Changes to a nanobody directed at 1,4-dihydroxy-6-naphthoate synthase

The nanobody covered a surface of strands, helices and loops on 1,4-dihydroxy-6-naphthoate synthase from Limnoraphis robusta, where aromatic side chains lay among many acidic ones. All structures and binding outcomes described here were computed, not measured.

Target sequence (possibly a single domain): MNTCESLYCQIFLNTELNKSDIIKGLENLLNTKSTGNVIALESVEIELRDNESFEQKLCKEATNRFLYFPYYIEVDPFPEQTQENQIDLVSKILEYSWSSGFEVVASCDYEEQLPNSGGYKQKLT

Starting nanobody: EVQLVESGGGLVQAGGSLRLSCVASGIIRKHNLRAWYRQPPGNERDWVATIVHKYIDYADSVKGRFTVSRDNAKNTLYLQMNSLEPEDTATYYCWDQSNNIWGQGTLVTVSS

Predicted starting complex, target first:
């Protein structure tokens, strides 16, 4: 069974930061360097992209607001990536982003195994 | 290289139904954001619906009448349009975020 497609994840990100600051934060979190907006790890490639569906009104008012956040991070696994390691990586990115004050939501097949169900059940304080 | 092809448009009387299809040539993940837009004659393109994975949003003007669905095995996105009104007359387009590509459109004409 090809696990690569089933482990793919998009992390939608709502932040006032620009892309260079976002990617630098990810470099520090993952203890690695990027090329452009891409971080290549041994078993996975991470890319920060502008979300071309971004729309200010929908970002604030839509039923699924996260679809319209200004950025998303693709966490695109290579065939050798395991589900355990993918979940650990996505969870690490989510928790870092929330601790940094970003609104983030993950869309993938394993959302229920992520912290706050990928951001859908995040407690607001 | 990914291409999108819409089909299923045509002439229908008010109150009728149509199902549009958007077939992708190439691999599109179910997690890629895809959307339906429409362009009424002589007007700007309007957003209709968005789908990512299991999450679907609709424009207020079509809620309850239009339903988006997907067949991943066929790389096909559908738009089921019920209770059609003359104001739904437009060329309907599908869009894929990841590749930033549009289809050629399919014309829907709703007559009174």
């Amino acid at each position: 069974m090809n696990t690569c497609e089933s482990l793919y994840c998009q992390i939608f990100l709502n932040t006032e930061l620009n892309k260079s600051d976002i990617i630098k934060g990810l470099e520090n979190l993952l203890n690695t360097k990027s090329t452009g907006n891409v971080i290549a790890l041994e078993s996975v490639e991470i890319e920060l992209r502008d979300n071309e569906s971004f729309e200010q009104k929908l970002c604030k008012e839509a039923t699924n607001r996260f679809l319209y956040f200004p950025y998303y991070i693709e966490v695109d696994p290579f065939p050798e990536q395991t589900q355990e390691n993918q979940i650990d990586l996505v969870s690490k990115i989510l928790e870092y982003s929330w601790s940094s004050g970003f609104e983030v939501v993950a869309s993938c097949d394993y959302e229920e195994q992520l912290p706050n169900s990928g951001g859908y059940k995040q407690k607001l304080t | 290289e990914v291409q999108l092809v819409e089909s299923g448009g045509g002439l229908v009387q008010a109150g009728g139904s149509l199902r549009l299809s958007c077939v992708a040539s190439g691999i599109i993940r179910k997690h890629n954001l895809r959307a339906w837009y429409r362009q009424p004659p002589g007007n700007e393109r309007d957003w209709v619906a968005t789908i990512v994975h299991k999450y679907i949003d609709y424009a207020d003007s079509v809620k309850g009448r239009f339903t988006v669905s997907r067949d991943n095995a066929k790389n096909t996105l559908y738009l089921q349009m019920n209770s059609l009104e003359p104001e739904d007359t437009a060329t309907y387009y599908c869009w894929d975020q990841s590749n930033n590509i549009w289809g050629q459109g399919t014309l829907v004409t709703v007559s009174s």

Numbering is sequential along each chain and follows no antibody scheme. All changes were in the binder, and each mutant was built from and compared with the running best, initially the starting nanobody.

Mutant 1. T50G, V52I and D57I altered CDR2, where T50 had hydrogen-bonded to target Y68, V52 had rested on target L67, and D57 had hydrogen-bonded to target N64 and Y68. The takeaway was that predicted binding deteriorated. The binder could not be placed reliably. Glycine and isoleucine cannot supply those side-chain hydrogen bonds, which may explain the loss.

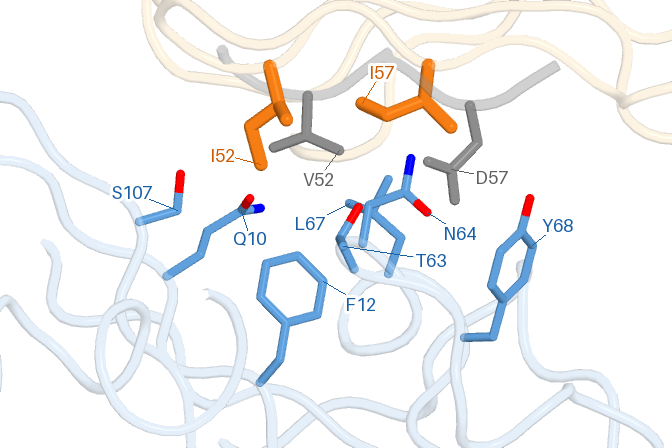
Binder changes D57I and V52I near target N64, L67 and Y68, with old side chains gray, new ones orange and target residues blue. Dashes in these pictures mark polar contacts in a single prediction; the text goes by what most predictions agree on, which may be fewer bonds.

Mutant 2. D57T alone replaced the aspartate that had engaged target Y68 and both the backbone and side chain of target N64. Predicted affinity went down. No dependable pose emerged. Threonine is polar but neutral and branched, and probably could not reproduce the carboxylate's hydrogen bonds.

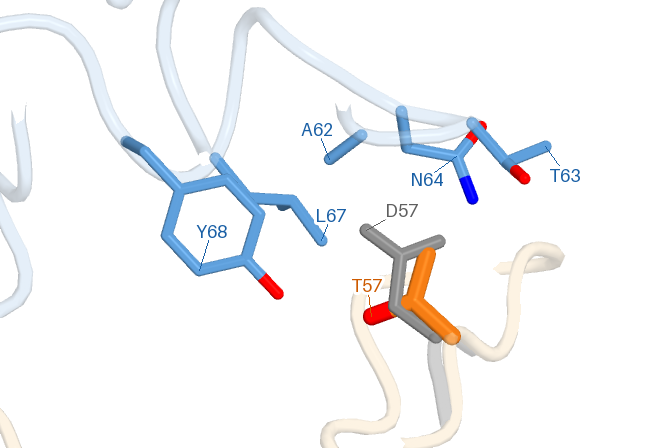
D57T laid onto the earlier design's pose, near target N64 and Y68.

Mutant 3. R29H, Y55F and D57Q came together. R29, in CDR1, had formed a salt bridge with target D76, Y55 had hydrogen-bonded to target E111 and Y120, and D57 had held target N64 and Y68. The outcome for modelled engagement was a loss. Placement was uncertain. A weakened charge pair, the missing tyrosine hydroxyl or glutamine's longer, neutral side chain could each have contributed.

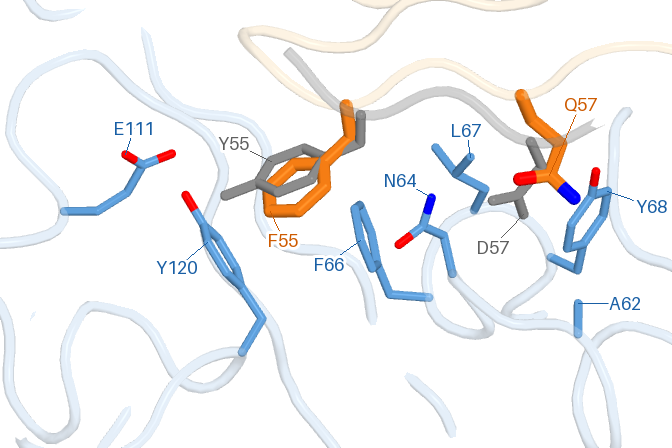
Y55F and D57Q beside target N64, Y68, E111 and Y120.

Mutant 4. T50M changed a hydrogen-bond partner of target Y68, while Q97V and N100H changed CDR3 residues that had contacted target Y72 and E52, respectively. The bottom line was poorer predicted binding. Without a trustworthy pose, crowding by methionine and lost polar contacts remained only possibilities.

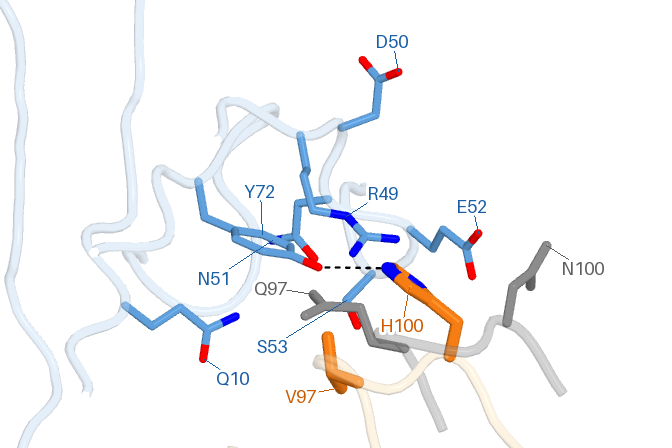
N100H and Q97V near target R49, E52 and Y72.

Mutant 5. L33Y, Y55M and D57L were combined. L33, in CDR1, had touched target S53, Y55 had lain against target N64, F66 and Y120, and D57 had bonded to target N64 and Y68. Computed binding deteriorated. The complex was poorly defined, plausibly because methionine and leucine stripped CDR2 of important polar groups.

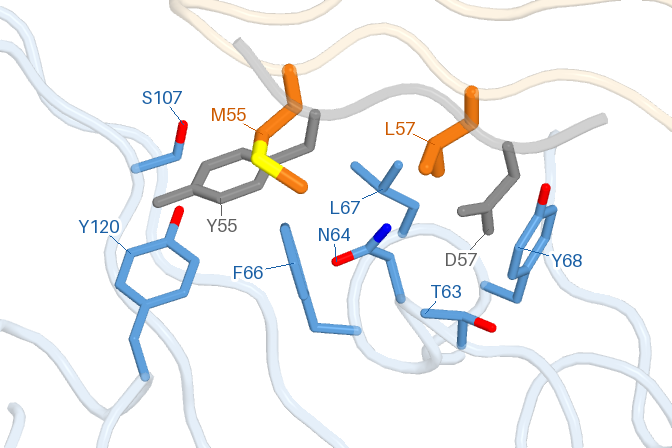
Y55M and D57L among target N64, F66, Y68 and Y120.

Mutant 6. L33G, K54E and N100H replaced, respectively, a contact with target S53, a CDR2 salt bridge to target E111 and a hydrogen bond to target E52. Expected affinity fell. No convincing arrangement was found. Glutamate at binder position 54 might have repelled target E111, although its effect was not isolated.

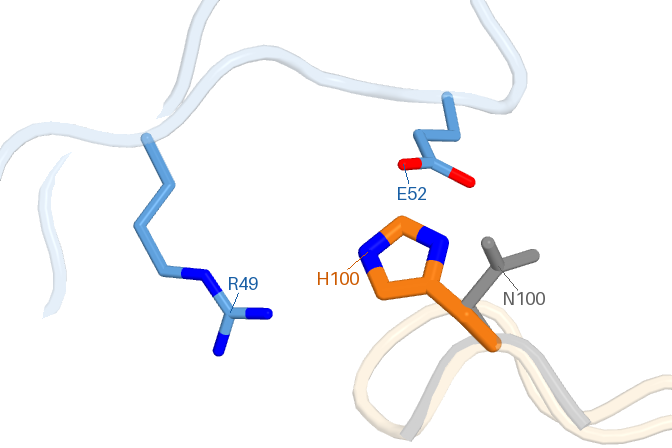
N100H laid onto the earlier design's pose, beside target R49 and E52.

Mutant 7. R29N and K30N changed the CDR1 salt-bridge partners of target D76 and D109, and D57Y changed the aspartate at target N64 and Y68. The result was a loss of predicted engagement. The pose was unresolved. Neutralizing CDR1 or substituting a bulky ring for the aspartate could have been responsible.

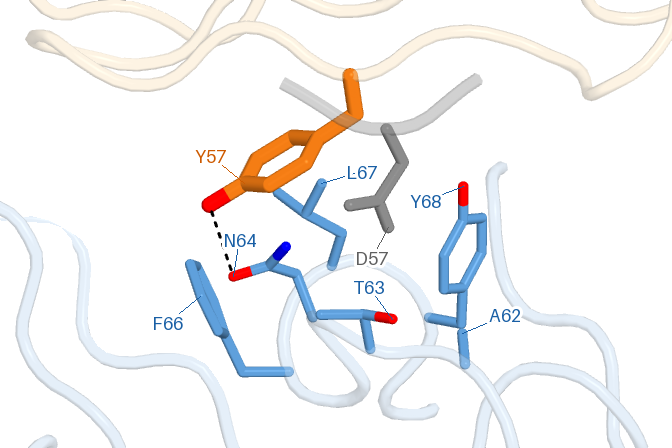
D57Y near target N64, F66 and Y68.

Mutant 8. H31N replaced a CDR1 histidine that had contacted target Y8 and C108 and hydrogen-bonded to target D109. The bottom line was improved predicted binding, and H31N was carried forward. Asparagine kept the hydrogen bond. Binder N32 now met target Y8, and binder L33 gained a backbone hydrogen bond to target Q10 and contact with target F12. The smaller side chain probably let the loop settle against the target's strand. This apparently outweighed losing binder K30's salt bridge and the contacts of binder L33 and W47 with target S53 and L58.

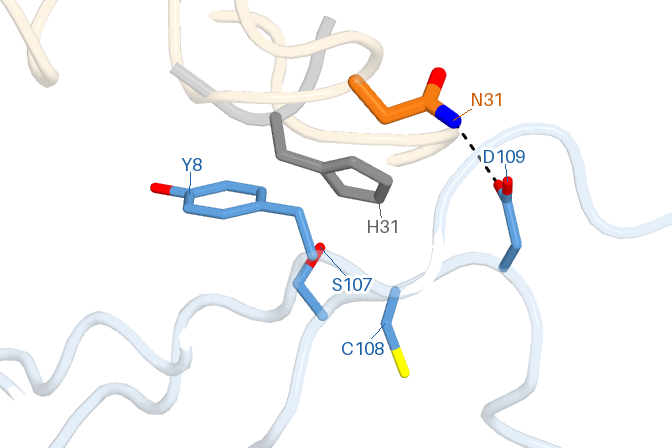
H31N beside target Y8, C108 and D109.

Mutant 9. R29S, K54H and S98F spanned all three CDRs. R29 had paired with target E74 and D76, K54 had grazed target E111 and E112, and S98 had hydrogen-bonded to target Y8, E74 and, through backbone, R49. Predicted binding deteriorated sharply. No reliable complex formed. Removing a positive charge and putting a large ring in a small polar site may both have disrupted the region around target E74.

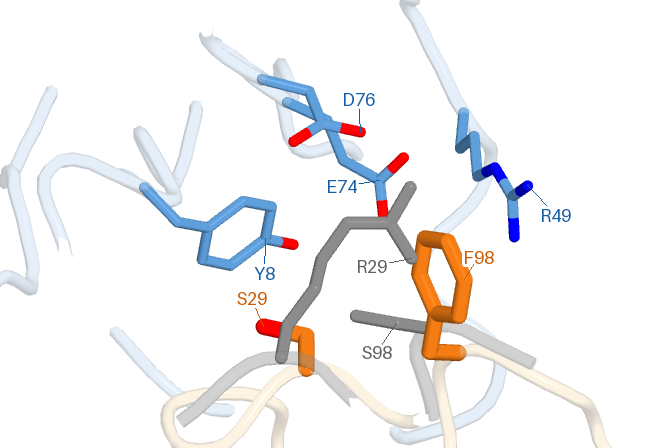
S98F and R29S near target Y8, R49, E74 and D76.

Mutant 10. K30R, N31S and N32S altered consecutive CDR1 residues. K30 had skimmed target E5 and Y8, N31 had bonded to target D109, and N32 had leaned on target Y8. Modelled affinity went down. The new side chains made only glancing contacts, and CDR2 lost interactions with target E111 and N64. Serine at position 31 was perhaps too short to reach target D109 as histidine and asparagine had.

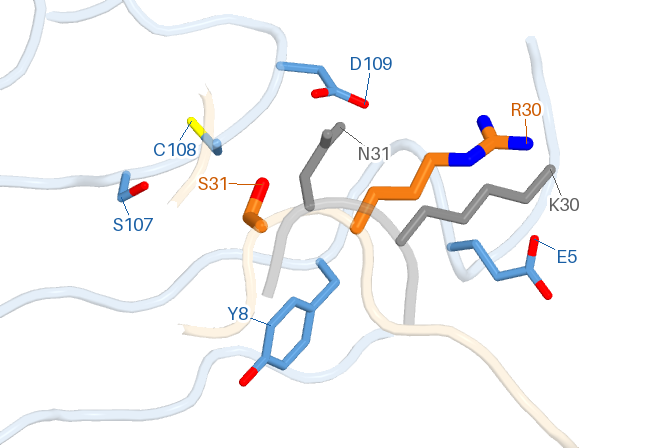
N31S and K30R near target E5, Y8 and D109.

Mutant 11. R29K, N32A and H53V were introduced together. R29 had paired with target E74 and D76, N32 had touched target Y8, and H53, in CDR2, had hydrogen-bonded to target E111 and the backbone of target C108. The outcome for predicted engagement was an improvement, and all three changes joined the running best. K29 kept the salt bridge to target D76, A32 still touched target Y8, and V53 fitted against target S107 and C108. Compact nonpolar packing may have compensated for the lost polar contacts, but no single change could be credited.

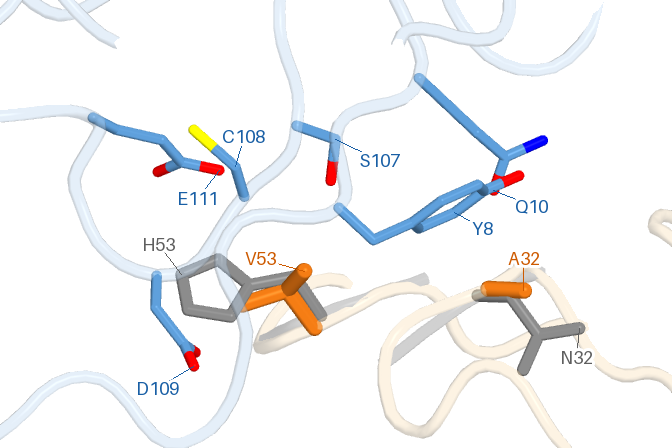
H53V and N32A beside target Y8, S107, C108 and E111.

Mutant 12. I28V, Q97L and N100E were combined. I28, in CDR1, had lacked a lasting contact, Q97 had hydrogen-bonded to target Q10, N51 and E52, and N100 had brushed target E52. Overall, predicted binding was poorer. L97 lay against target N51, E52 and Y72. E100 formed a salt bridge with target R49 but sat near target E52, where repulsion may have outweighed that gain.

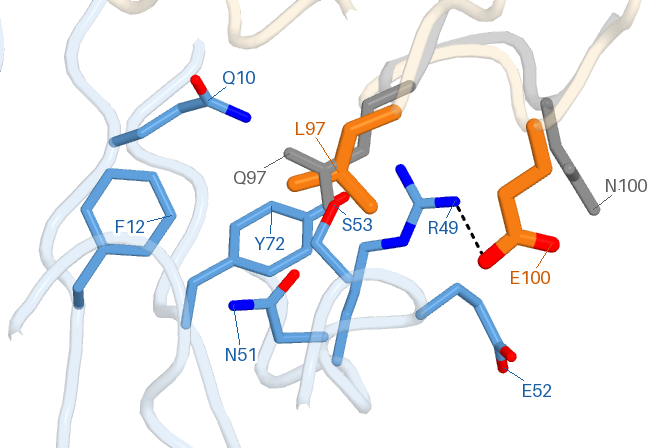
Q97L and N100E near target R49, N51, E52 and Y72.

Mutant 13. I28V and R34M changed CDR1 residues without persistent target contacts, and V52A shortened a side chain that had rested on target F66 and L67. Computed binding deteriorated. A52 scarcely reached the target, while binder L33, W47 and T50 gained contacts with target L67, L58 and Y68, respectively. Binder K29 lost packing against target D76, and binder Q97 lost its bond to target E52. These mixed shifts did not clearly explain the result.

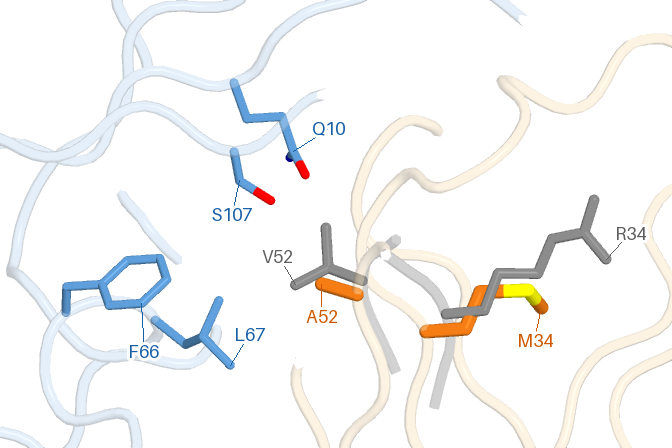
V52A and R34M with target F66, L67 and S107.

Mutant 14. V52A, Q97L and N99A came together. V52 had contacted target F66 and L67, Q97 had bonded to target Q10, N51 and E52, and N99, in CDR3, had no regular partner. Predicted affinity went up, and all three changes were kept. L97 nestled against target F12, E52 and Y72, suggesting a favorable hydrophobic fit, while both alanines made little or no contact. Binder L33, W47 and T50 gained the same contacts as in mutant 13, so those alone could not explain the improvement.

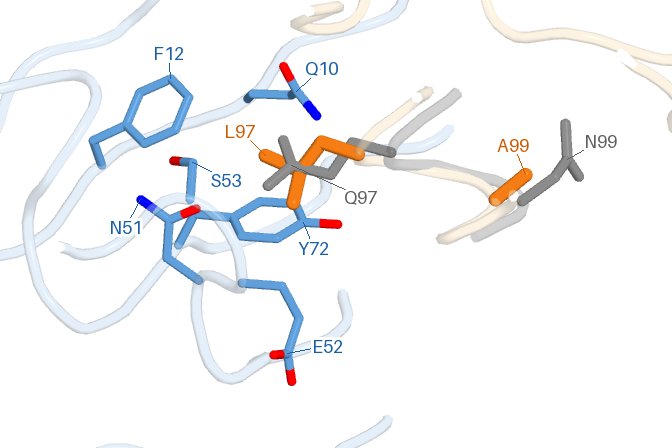
Q97L and N99A near target F12, E52 and Y72.

Mutant 15. L97Q alone restored glutamine where leucine had contacted target F12, E52 and Y72. The outcome for modelled engagement was a loss. Glutamine recovered its hydrogen bonds to target Q10, N51 and E52, but no longer lay against target F12, and the recent gains at binder L33, W47 and T50 disappeared. This isolated leucine's advantage in this background, probably because the partly aromatic site rewarded nonpolar packing over hydrogen bonding. It also suggested that the accompanying changes had handicapped mutant 12.

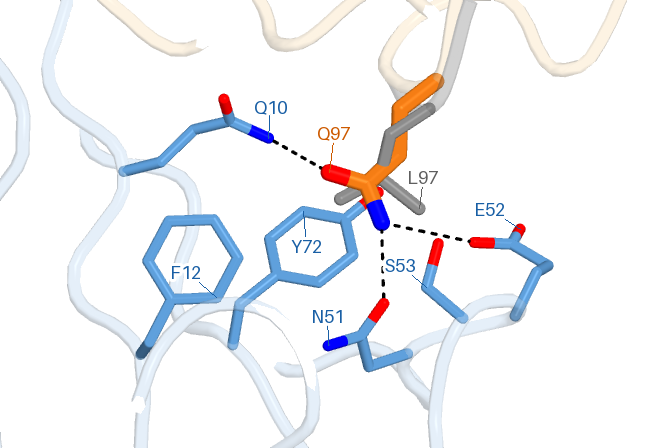
L97Q among target Q10, F12, N51, E52 and Y72.

Mutant 16. A52S, Y55H and L97F were combined. A52 had grazed target L67 and S107, Y55 had contacted target N64, F66 and Y120 while bonding to target E111, and L97 had sat against target F12, E52 and Y72. The bottom line was much poorer predicted binding. The binder's position was indeterminate. Histidine may have lacked tyrosine's reach, and phenylalanine may have been too bulky for leucine's site.

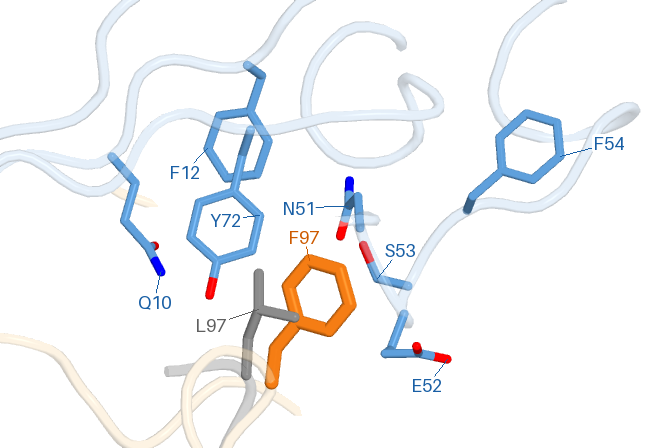
L97F laid onto the earlier design's pose, near target F12, E52 and Y72.

The overall best was mutant 14, carrying R29K, H31N, N32A, V52A, H53V, Q97L and N99A. Its interface was modelled with confidence, and its predicted binding was far better than that of the starting nanobody.

Final nanobody: EVQLVESGGGLVQAGGSLRLSCVASGIIKKNALRAWYRQPPGNERDWVATIAVKYIDYADSVKGRFTVSRDNAKNTLYLQMNSLEPEDTATYYCWDLSANIWGQGTLVTVSS

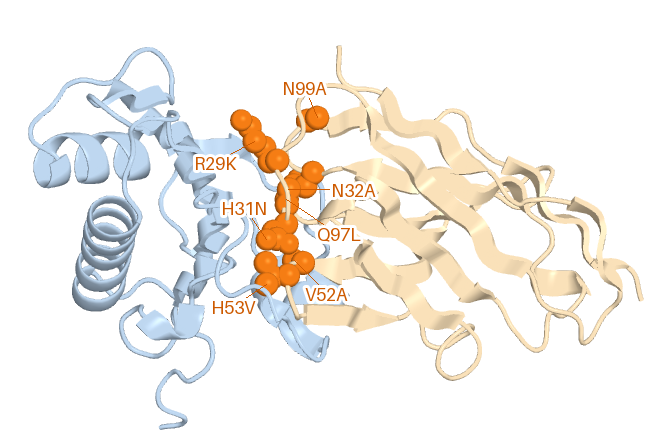
The final complex, with the target pale blue, the binder pale orange and side chains that differ from the start as orange spheres.

The predictions favored a CDR2 anchored by aspartate at 57, bonded to target N64 and Y68, and tyrosine at 55, against target F66, E111 and Y120, although the tyrosine was never changed alone. In CDR1 they favored a positive residue at 29 facing target D76, and asparagine at 31 facing target D109. In CDR3 they favored leucine at 97 against target F12 and Y72, with a small polar residue retained at 98 near target E74. Compact nonpolar side chains were accommodated at binder positions 32, 52 and 53. The clearest changes to avoid were replacing binder D57 and returning position 97 to glutamine. Combined changes also cautioned, less directly, against acidic residues at 54 or 100, beside target glutamates, and bulky rings at 97 or 98.